Biochemist: The target is the DNA repair protein RecO from Alphaproteobacteria: MPEWVADAVIISAKPHGEGSAVVIVLTAENGRHAGLVRGGSSSKMRGILQPGNRVRVSWRARLIDQLGQMQIELINAIPALMLDDALRLAGIASACALLDGTLPEREAQHALYDGTNALFDLMCLDDPDHRWIEGYIRWELGLLNAAGYQLDLTRCAASGAREKLAYVSPKSGCAIALDQAGEYVQRMLTLPVFLGGITNVASDHVSGLNLTGHFLEKRVFAAHNQDLPIQRRRLADMVLSRYNQSAHIE

The starting binder is a nanobody, numbered sequentially: AVQLQASGGGFVQPGGSLRLSCAASGFNSSWYDMGWFRQAPGKEREFVSAIRTIGGSTYYADSVKGRFTISRDNSKNTVYLQMNSLRAEDTATYYCAAIFAIFWNLSKEELYQYWGQGTQVTVSS

The predicted pose of the binder on its target:
Amino acid sequence: MPEWVADAVIISAKPHGEGSAVVIVLTAENGRHAGLVRGGSSSKMRGILQPGNRVRVSWRARLIDQLGQMQIELINAIPALMLDDALRLAGIASACALLDGTLPEREAQHALYDGTNALFDLMCLDDPDHRWIEGYIRWELGLLNAAGYQLDLTRCAASGAREKLAYVSPKSGCAIALDQAGEYVQRMLTLPVFLGGITNVASDHVSGLNLTGHFLEKRVFAAHNQDLPIQRRRLADMVLSRYNQSAHIE
Amino acid sequence: AVQLQASGGGFVQPGGSLRLSCAASGFNSSWYDMGWFRQAPGKEREFVSAIRTIGGSTYYADSVKGRFTISRDNSKNTVYLQMNSLRAEDTATYYCAAIFAIFWNLSKEELYQYWGQGTQVTVSS
């Protein structure tokens, strides 16, 4: 009888049938893994099954390729620690949607599991300047790498230079030195300073989300004939809106 | 299993040099930034240096700036700490550590997930 017990992150929970939910978790050894939670649609269980929560999962099935059943025990209610912070909640929702939309089923994800927990821990810290968004963008670069789309941000694709990197080619995902963009500068993505760029734009957060969002949309989700998840678009829209509000000077 | 193996420590006279190495295995190094910390007897562990996997930016504690240089060889999955102009106060056990590459502050030891066993550096005449 196939079974496992592991700590996990809830990444999706949806009602199924009468009173049940289909839950998708991220685990280190068993990867993205779905299961049925009986009673999972109840108001009590909806709080436990919130995407972003850390839980202990006991999964069991008669056959390995079946959906199976999960017993879930709450370890840490991560979104509950930030209920008054809509931007951080949008970050958690975005990360969960991306994990659900990109990861293969039941393949080990030790680094991404550790990285996702680290990201959520970072987002729980006192952070009035929202520096966690920089970490979120780096986390998306890790997700792109896991999906086979590692960007090369360490040297200019044209010259090999490691300094004065300003752009990223939207086609190749390679860094481009300031003096190598030429007439194509309008078609380039901005390399944020926190990722090794020299261009001091008004918001590295906006530029970083545009960078990673481009490759997630055009290389990862488009390959499956899917759009970028609404939760990720919403996060990007909220970050842009925040920047536009703070950029006004009267 | 993730393992970090620090080596290269030893006994050296003031003004001398040592090169520490940290070999990593059991994980994809592109997901991790790497740092060096040290702990002298009776003192708290303190940040020494760190290097980012993306962009290659380096960071140093004020006490070692200009004397220590961190570098990374991804082909060998190894991080180096070149220590020059060593002083008696550099005597400590030096630890390498790995942190998932999402944090903006690499000097916070509590954020590091994996730690090596350390290597002893003794600076004395």

All structures and binding effects here are computed and would need experimental confirmation.

Is the design with glutamate in place of binder Tyr32 and alanine in place of Tyr114 favourable for binding?

Structural biologist: No, it is predicted to be highly unfavourable. Both tyrosines only graze target Asp114, so their contacts hardly explain why the variant has no reliable pose.

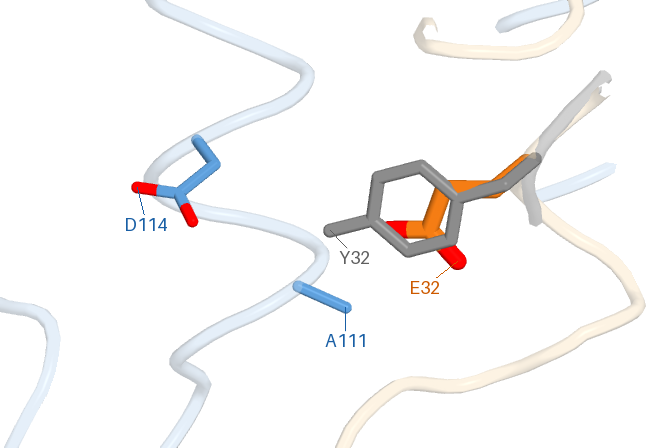
Glutamate (orange) in place of Tyr32 (gray), overlaid on the earlier pose near target Ala111 and Asp114 (blue). Dashes in these pictures mark polar contacts in a single prediction; a bond that most other predictions lack is treated as absent in the text.

Biochemist: Is binding tighter or looser with asparagine in place of Trp31 and tryptophan in place of both Tyr32 and Arg52?

Structural biologist: Much looser than the running best, by prediction. Binder Trp31 originally rests against target Ala111, Leu112 and Gly142. Asparagine may cover that nonpolar patch poorly, but no convincing pose emerges.

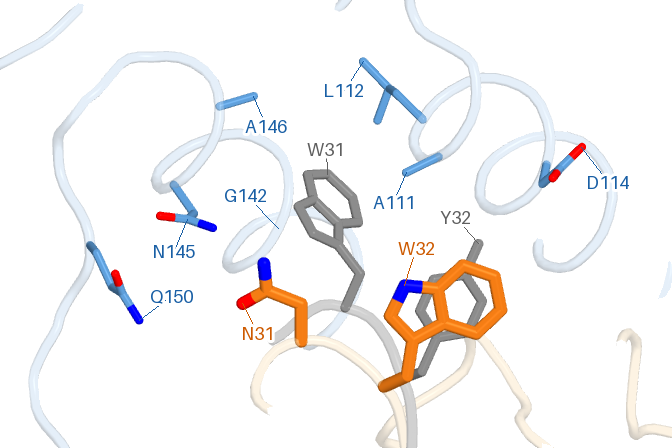
Asparagine in place of Trp31 and tryptophan in place of Tyr32, overlaid on the earlier pose near target Ala111 and Asp114.

Biochemist: With phenylalanine in place of both Trp31 and Tyr32, and threonine in place of Arg52, do we lose affinity?

Structural biologist: Yes, predicted affinity falls sharply. Keeping rings beside target Ala111 and Asp114 isn't enough in this combination, and the uncertain pose leaves the cause open.

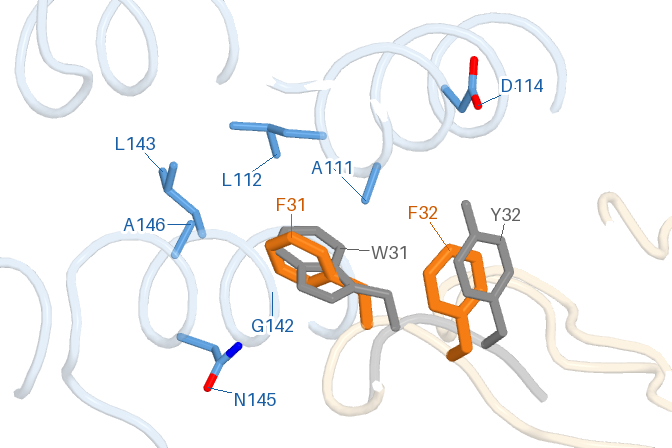
Phenylalanine in place of Trp31 and Tyr32, near target Ala111 and Asp114.

Biochemist: Are serine in place of Arg52, histidine in place of Phe100 and methionine in place of Ile102 favourable?

Structural biologist: No, strongly unfavourable as modelled, with no dependable pose. Binder Ile102 normally nestles among target Ala118, Leu119, Gly135, Arg138 and Trp139. Longer methionine might fit badly, though no mutation is isolated.

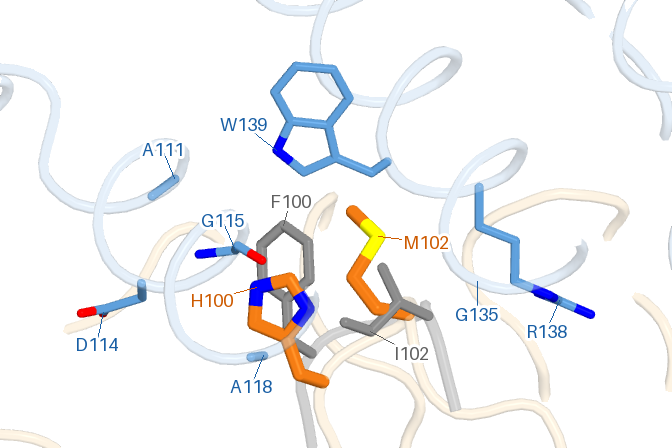
Methionine in place of Ile102 and histidine in place of Phe100, near target Gly115 and Trp139.

Biochemist: Do asparagine in place of Tyr32 and glutamine in place of Gly55 tighten or loosen binding?

Structural biologist: They are predicted to loosen it. The binder sits differently: position 32 loses its light touch on target Asp114, while position 55 leaves target Thr154 and Leu195 to hydrogen-bond with Asp121.

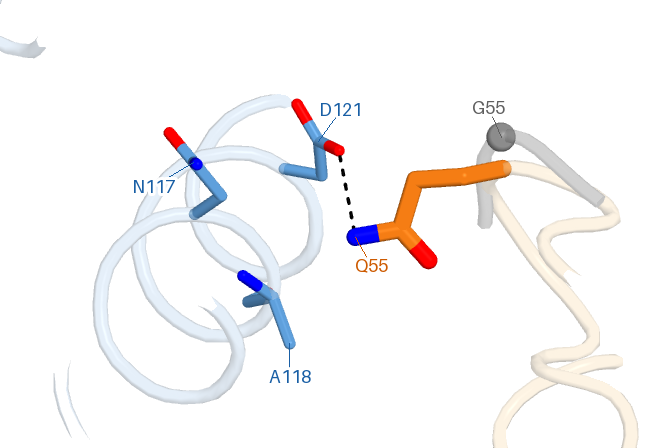
Glutamine in place of Gly55 near target Asp121, with the old binder overlaid on the new pose.

Biochemist: Do leucine in place of both Arg52 and Phe103, and tryptophan in place of Tyr114, cost affinity?

Structural biologist: Yes, computed affinity drops steeply. The variant can't be placed reliably, but losing the Phe103 ring against target Ala118 and Leu122 may contribute.

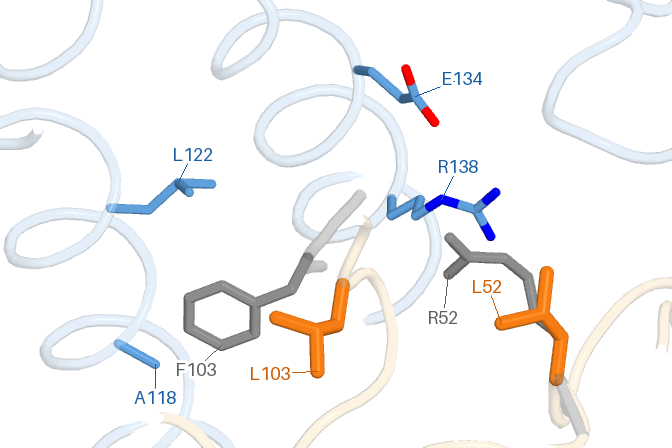
Leucine in place of Phe103 and Arg52, overlaid on the earlier pose near target Leu122 and Arg138.

Biochemist: Would leucine in place of Trp31, glutamine in place of Arg52 and aspartate in place of Ile102 be favourable?

Structural biologist: No, the prediction is very unfavourable, with no settled pose. Burying a charge where Ile102 meets target Leu119 and Trp139 is plausibly costly.

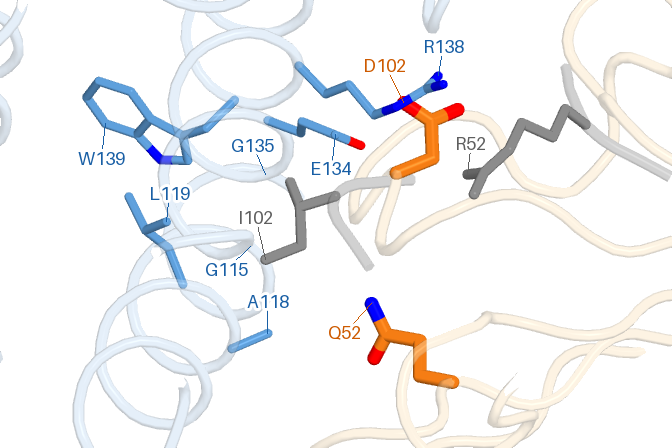
Aspartate in place of Ile102 and glutamine in place of Arg52, near target Arg138 and Trp139.

Biochemist: Is the design tighter or looser with phenylalanine in place of Ser29, glycine in place of Arg52 and serine in place of Trp104?

Structural biologist: Far looser, as computed, and its placement is unclear. Binder Ser29 has no stable contact to lose, but Arg52 leans on target Arg138, and Trp104 on target Leu122 and Arg131. Shrinking both may remove support.

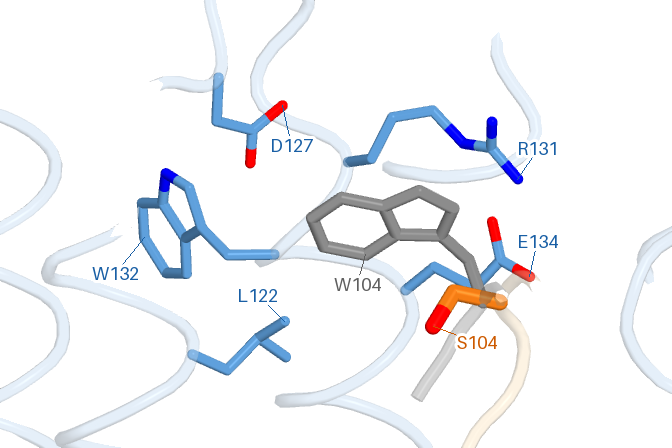
Serine in place of Trp104, overlaid on the earlier pose near target Leu122 and Arg131.

Biochemist: With leucine in place of Phe100 and phenylalanine in place of Trp104, do we lose affinity?

Structural biologist: No, predicted affinity is about the same, so the running best stays. Leucine retains contact with target Gly115 and adds Asp114, while phenylalanine still meets target Leu122 and Arg131. Binder Asn28 gains a hydrogen bond to target Asn145, perhaps offsetting the packing that binder Phe103 loses against target Leu122.

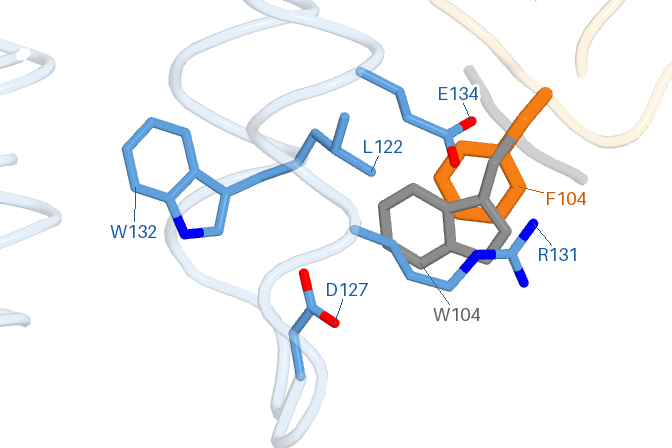
Phenylalanine in place of Trp104, near target Leu122 and Arg131.

Biochemist: Are glutamine in place of Arg52 and histidine in place of Phe100 favourable?

Structural biologist: No, they are predicted to be unfavourable. Glutamine removes a positive charge beside target Arg138 but only brushes that residue. Histidine hydrogen-bonds to the backbone of target Ala111 and Gly115, which may not repay burying a more polar ring.

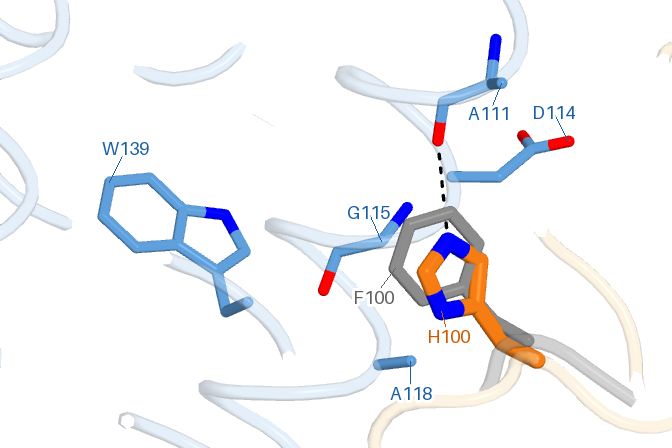
Histidine in place of Phe100, near target Ala111 and Gly115.

Biochemist: Is binding tighter or looser with arginine in place of Ile102 and tyrosine in place of Trp104?

Structural biologist: Much looser in the prediction, with no trustworthy pose. Arginine is probably too long and charged for isoleucine's niche by target Leu119 and Trp139.

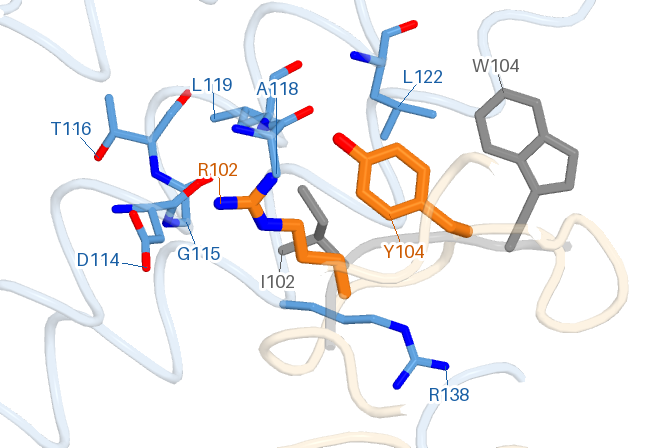
Arginine in place of Ile102 and tyrosine in place of Trp104, overlaid on the earlier pose near target Leu119 and Leu122.

Biochemist: Do we lose affinity with phenylalanine in place of Asn28, serine in place of Ala101 and leucine in place of Phe103?

Structural biologist: Yes, modelled affinity falls. Position 28 loses its faint contact with target Asn145, and serine, like alanine, only skims target Arg138. Leucine gives up target Ala118 and scarcely reaches Leu122, so reduced packing may be responsible.

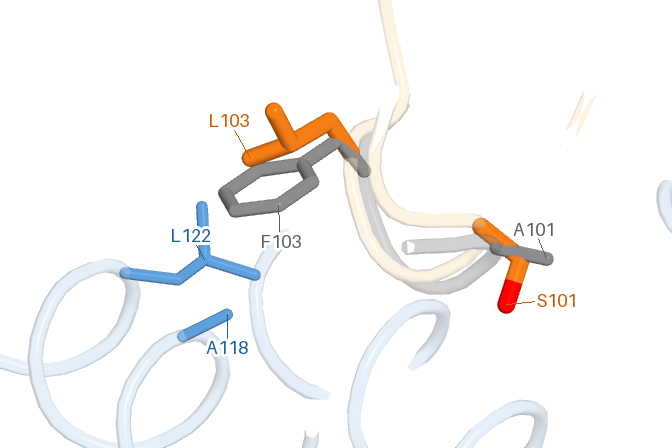
Leucine in place of Phe103 and serine in place of Ala101, with target Ala118 and Leu122.

Biochemist: Are methionine in place of Ile54 and isoleucine in place of Phe103 favourable?

Structural biologist: No, markedly unfavourable by prediction, with no clear pose. Binder Ile54 originally meets target Leu141, and Phe103 meets target Ala118 and Leu122. Both replacements are hydrophobic, suggesting that shape matters.

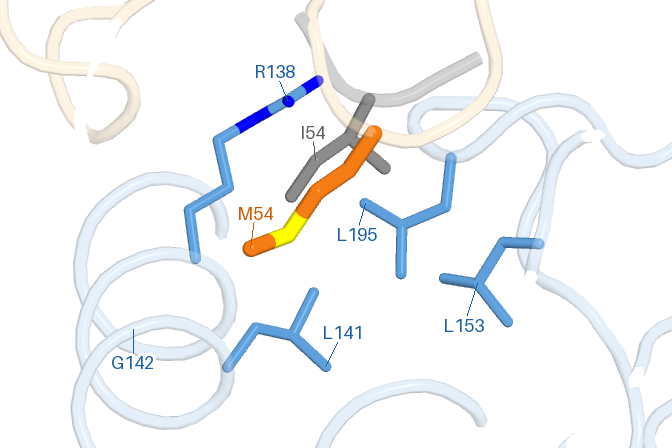
Methionine in place of Ile54, near target Leu141 and Leu153.

Biochemist: Do methionine in place of Trp31, asparagine in place of Gly55 and tryptophan in place of Ala101 tighten or loosen binding?

Structural biologist: They tighten predicted binding greatly, making this the running best. Where alanine only skims target Arg138, tryptophan hydrogen-bonds to its backbone and lies against Arg138, Leu141 and Gly142. Unlike glycine, asparagine packs against target Leu153 and hydrogen-bonds to the Leu195 backbone. Methionine keeps target Ala111 and Gly142, trading Leu112 for Asn145.

Binder Tyr32 also gains a hydrogen bond to target Asp114, while binder Arg52 stops packing against target Arg138. Filling unused space probably helps, but no single mutation can take the credit.

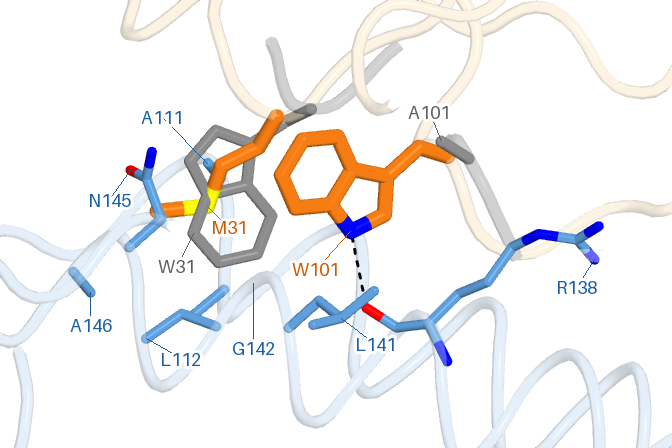
Methionine in place of Trp31 and tryptophan in place of Ala101, near target Ala111, Arg138 and Gly142.

Biochemist: If we add aspartate in place of both Asn28 and Trp104, do we lose affinity?

Structural biologist: No, we gain predicted affinity, and both carry forward. Position 28 loses a hydrogen bond to target Asn145. Position 104 gives up target Leu122 and Arg131 and sits near Glu134, which is also negative. Binder Tyr114 gains packing against target Asp114, but the contacts don't readily explain the improvement.

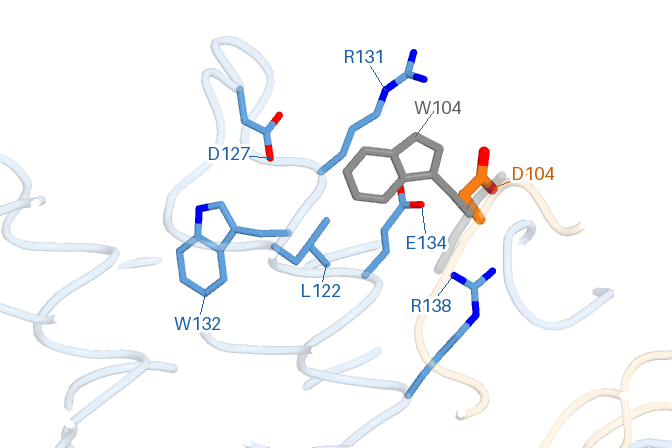
Aspartate in place of Trp104, near target Arg131 and Glu134.

Biochemist: Are valine in place of Ile102, tyrosine in place of Phe103 and lysine in place of Gln113 favourable?

Structural biologist: They are roughly neutral as modelled, so the running best stands. Valine keeps isoleucine's contacts except target Arg138, tyrosine adds target Leu122, and lysine remains peripheral. Packing gained by binder Asn55 and Phe100 may balance hydrogen bonds lost by Ser30 and Tyr32.

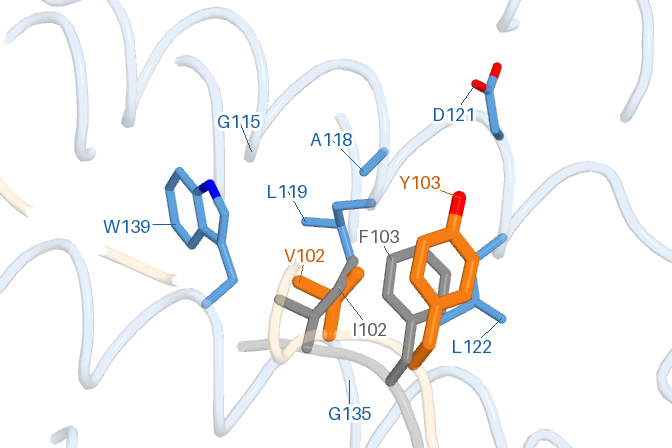
Valine in place of Ile102 and tyrosine in place of Phe103, near target Ala118, Leu122 and Trp139.

Biochemist: Which design is best overall?

Structural biologist: The one carrying Asp28, Met31, Asn55, Trp101 and Asp104, with a confidently modelled interface and far better predicted binding than the start: AVQLQASGGGFVQPGGSLRLSCAASGFDSSMYDMGWFRQAPGKEREFVSAIRTINGSTYYADSVKGRFTISRDNSKNTVYLQMNSLRAEDTATYYCAAIFWIFDNLSKEELYQYWGQGTQVTVSS

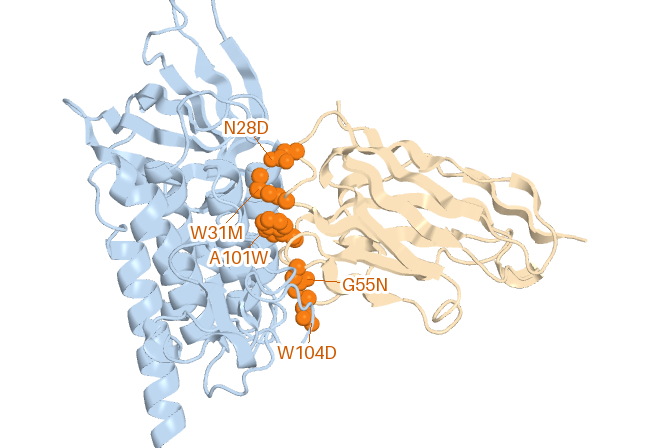
The final complex, with the target pale blue, the binder pale orange and mutated side chains as orange spheres.

Biochemist: What does this target want from a binder?

Structural biologist: The predictions favour hydrophobic packing against its helices: a branched, nonpolar residue at binder position 102 by target Leu119 and Trp139, an aromatic at 103 by target Ala118, and phenylalanine or leucine at 100 over target Gly115. They favour binder Met31, Asn55 and Trp101 as a set, adding packing and backbone hydrogen bonds. Binder Ser30 supplies a hydrogen bond to target Asn145, as Tyr32 and Tyr114 do to target Asp114. Position 104 needn't be aromatic.

They argue against a charge at binder position 102, histidine at 100 and aliphatic residues at 103. Every design replacing binder Arg52 also fares worse, despite its like-charged neighbour, target Arg138. All these preferences are inferred from combined mutations.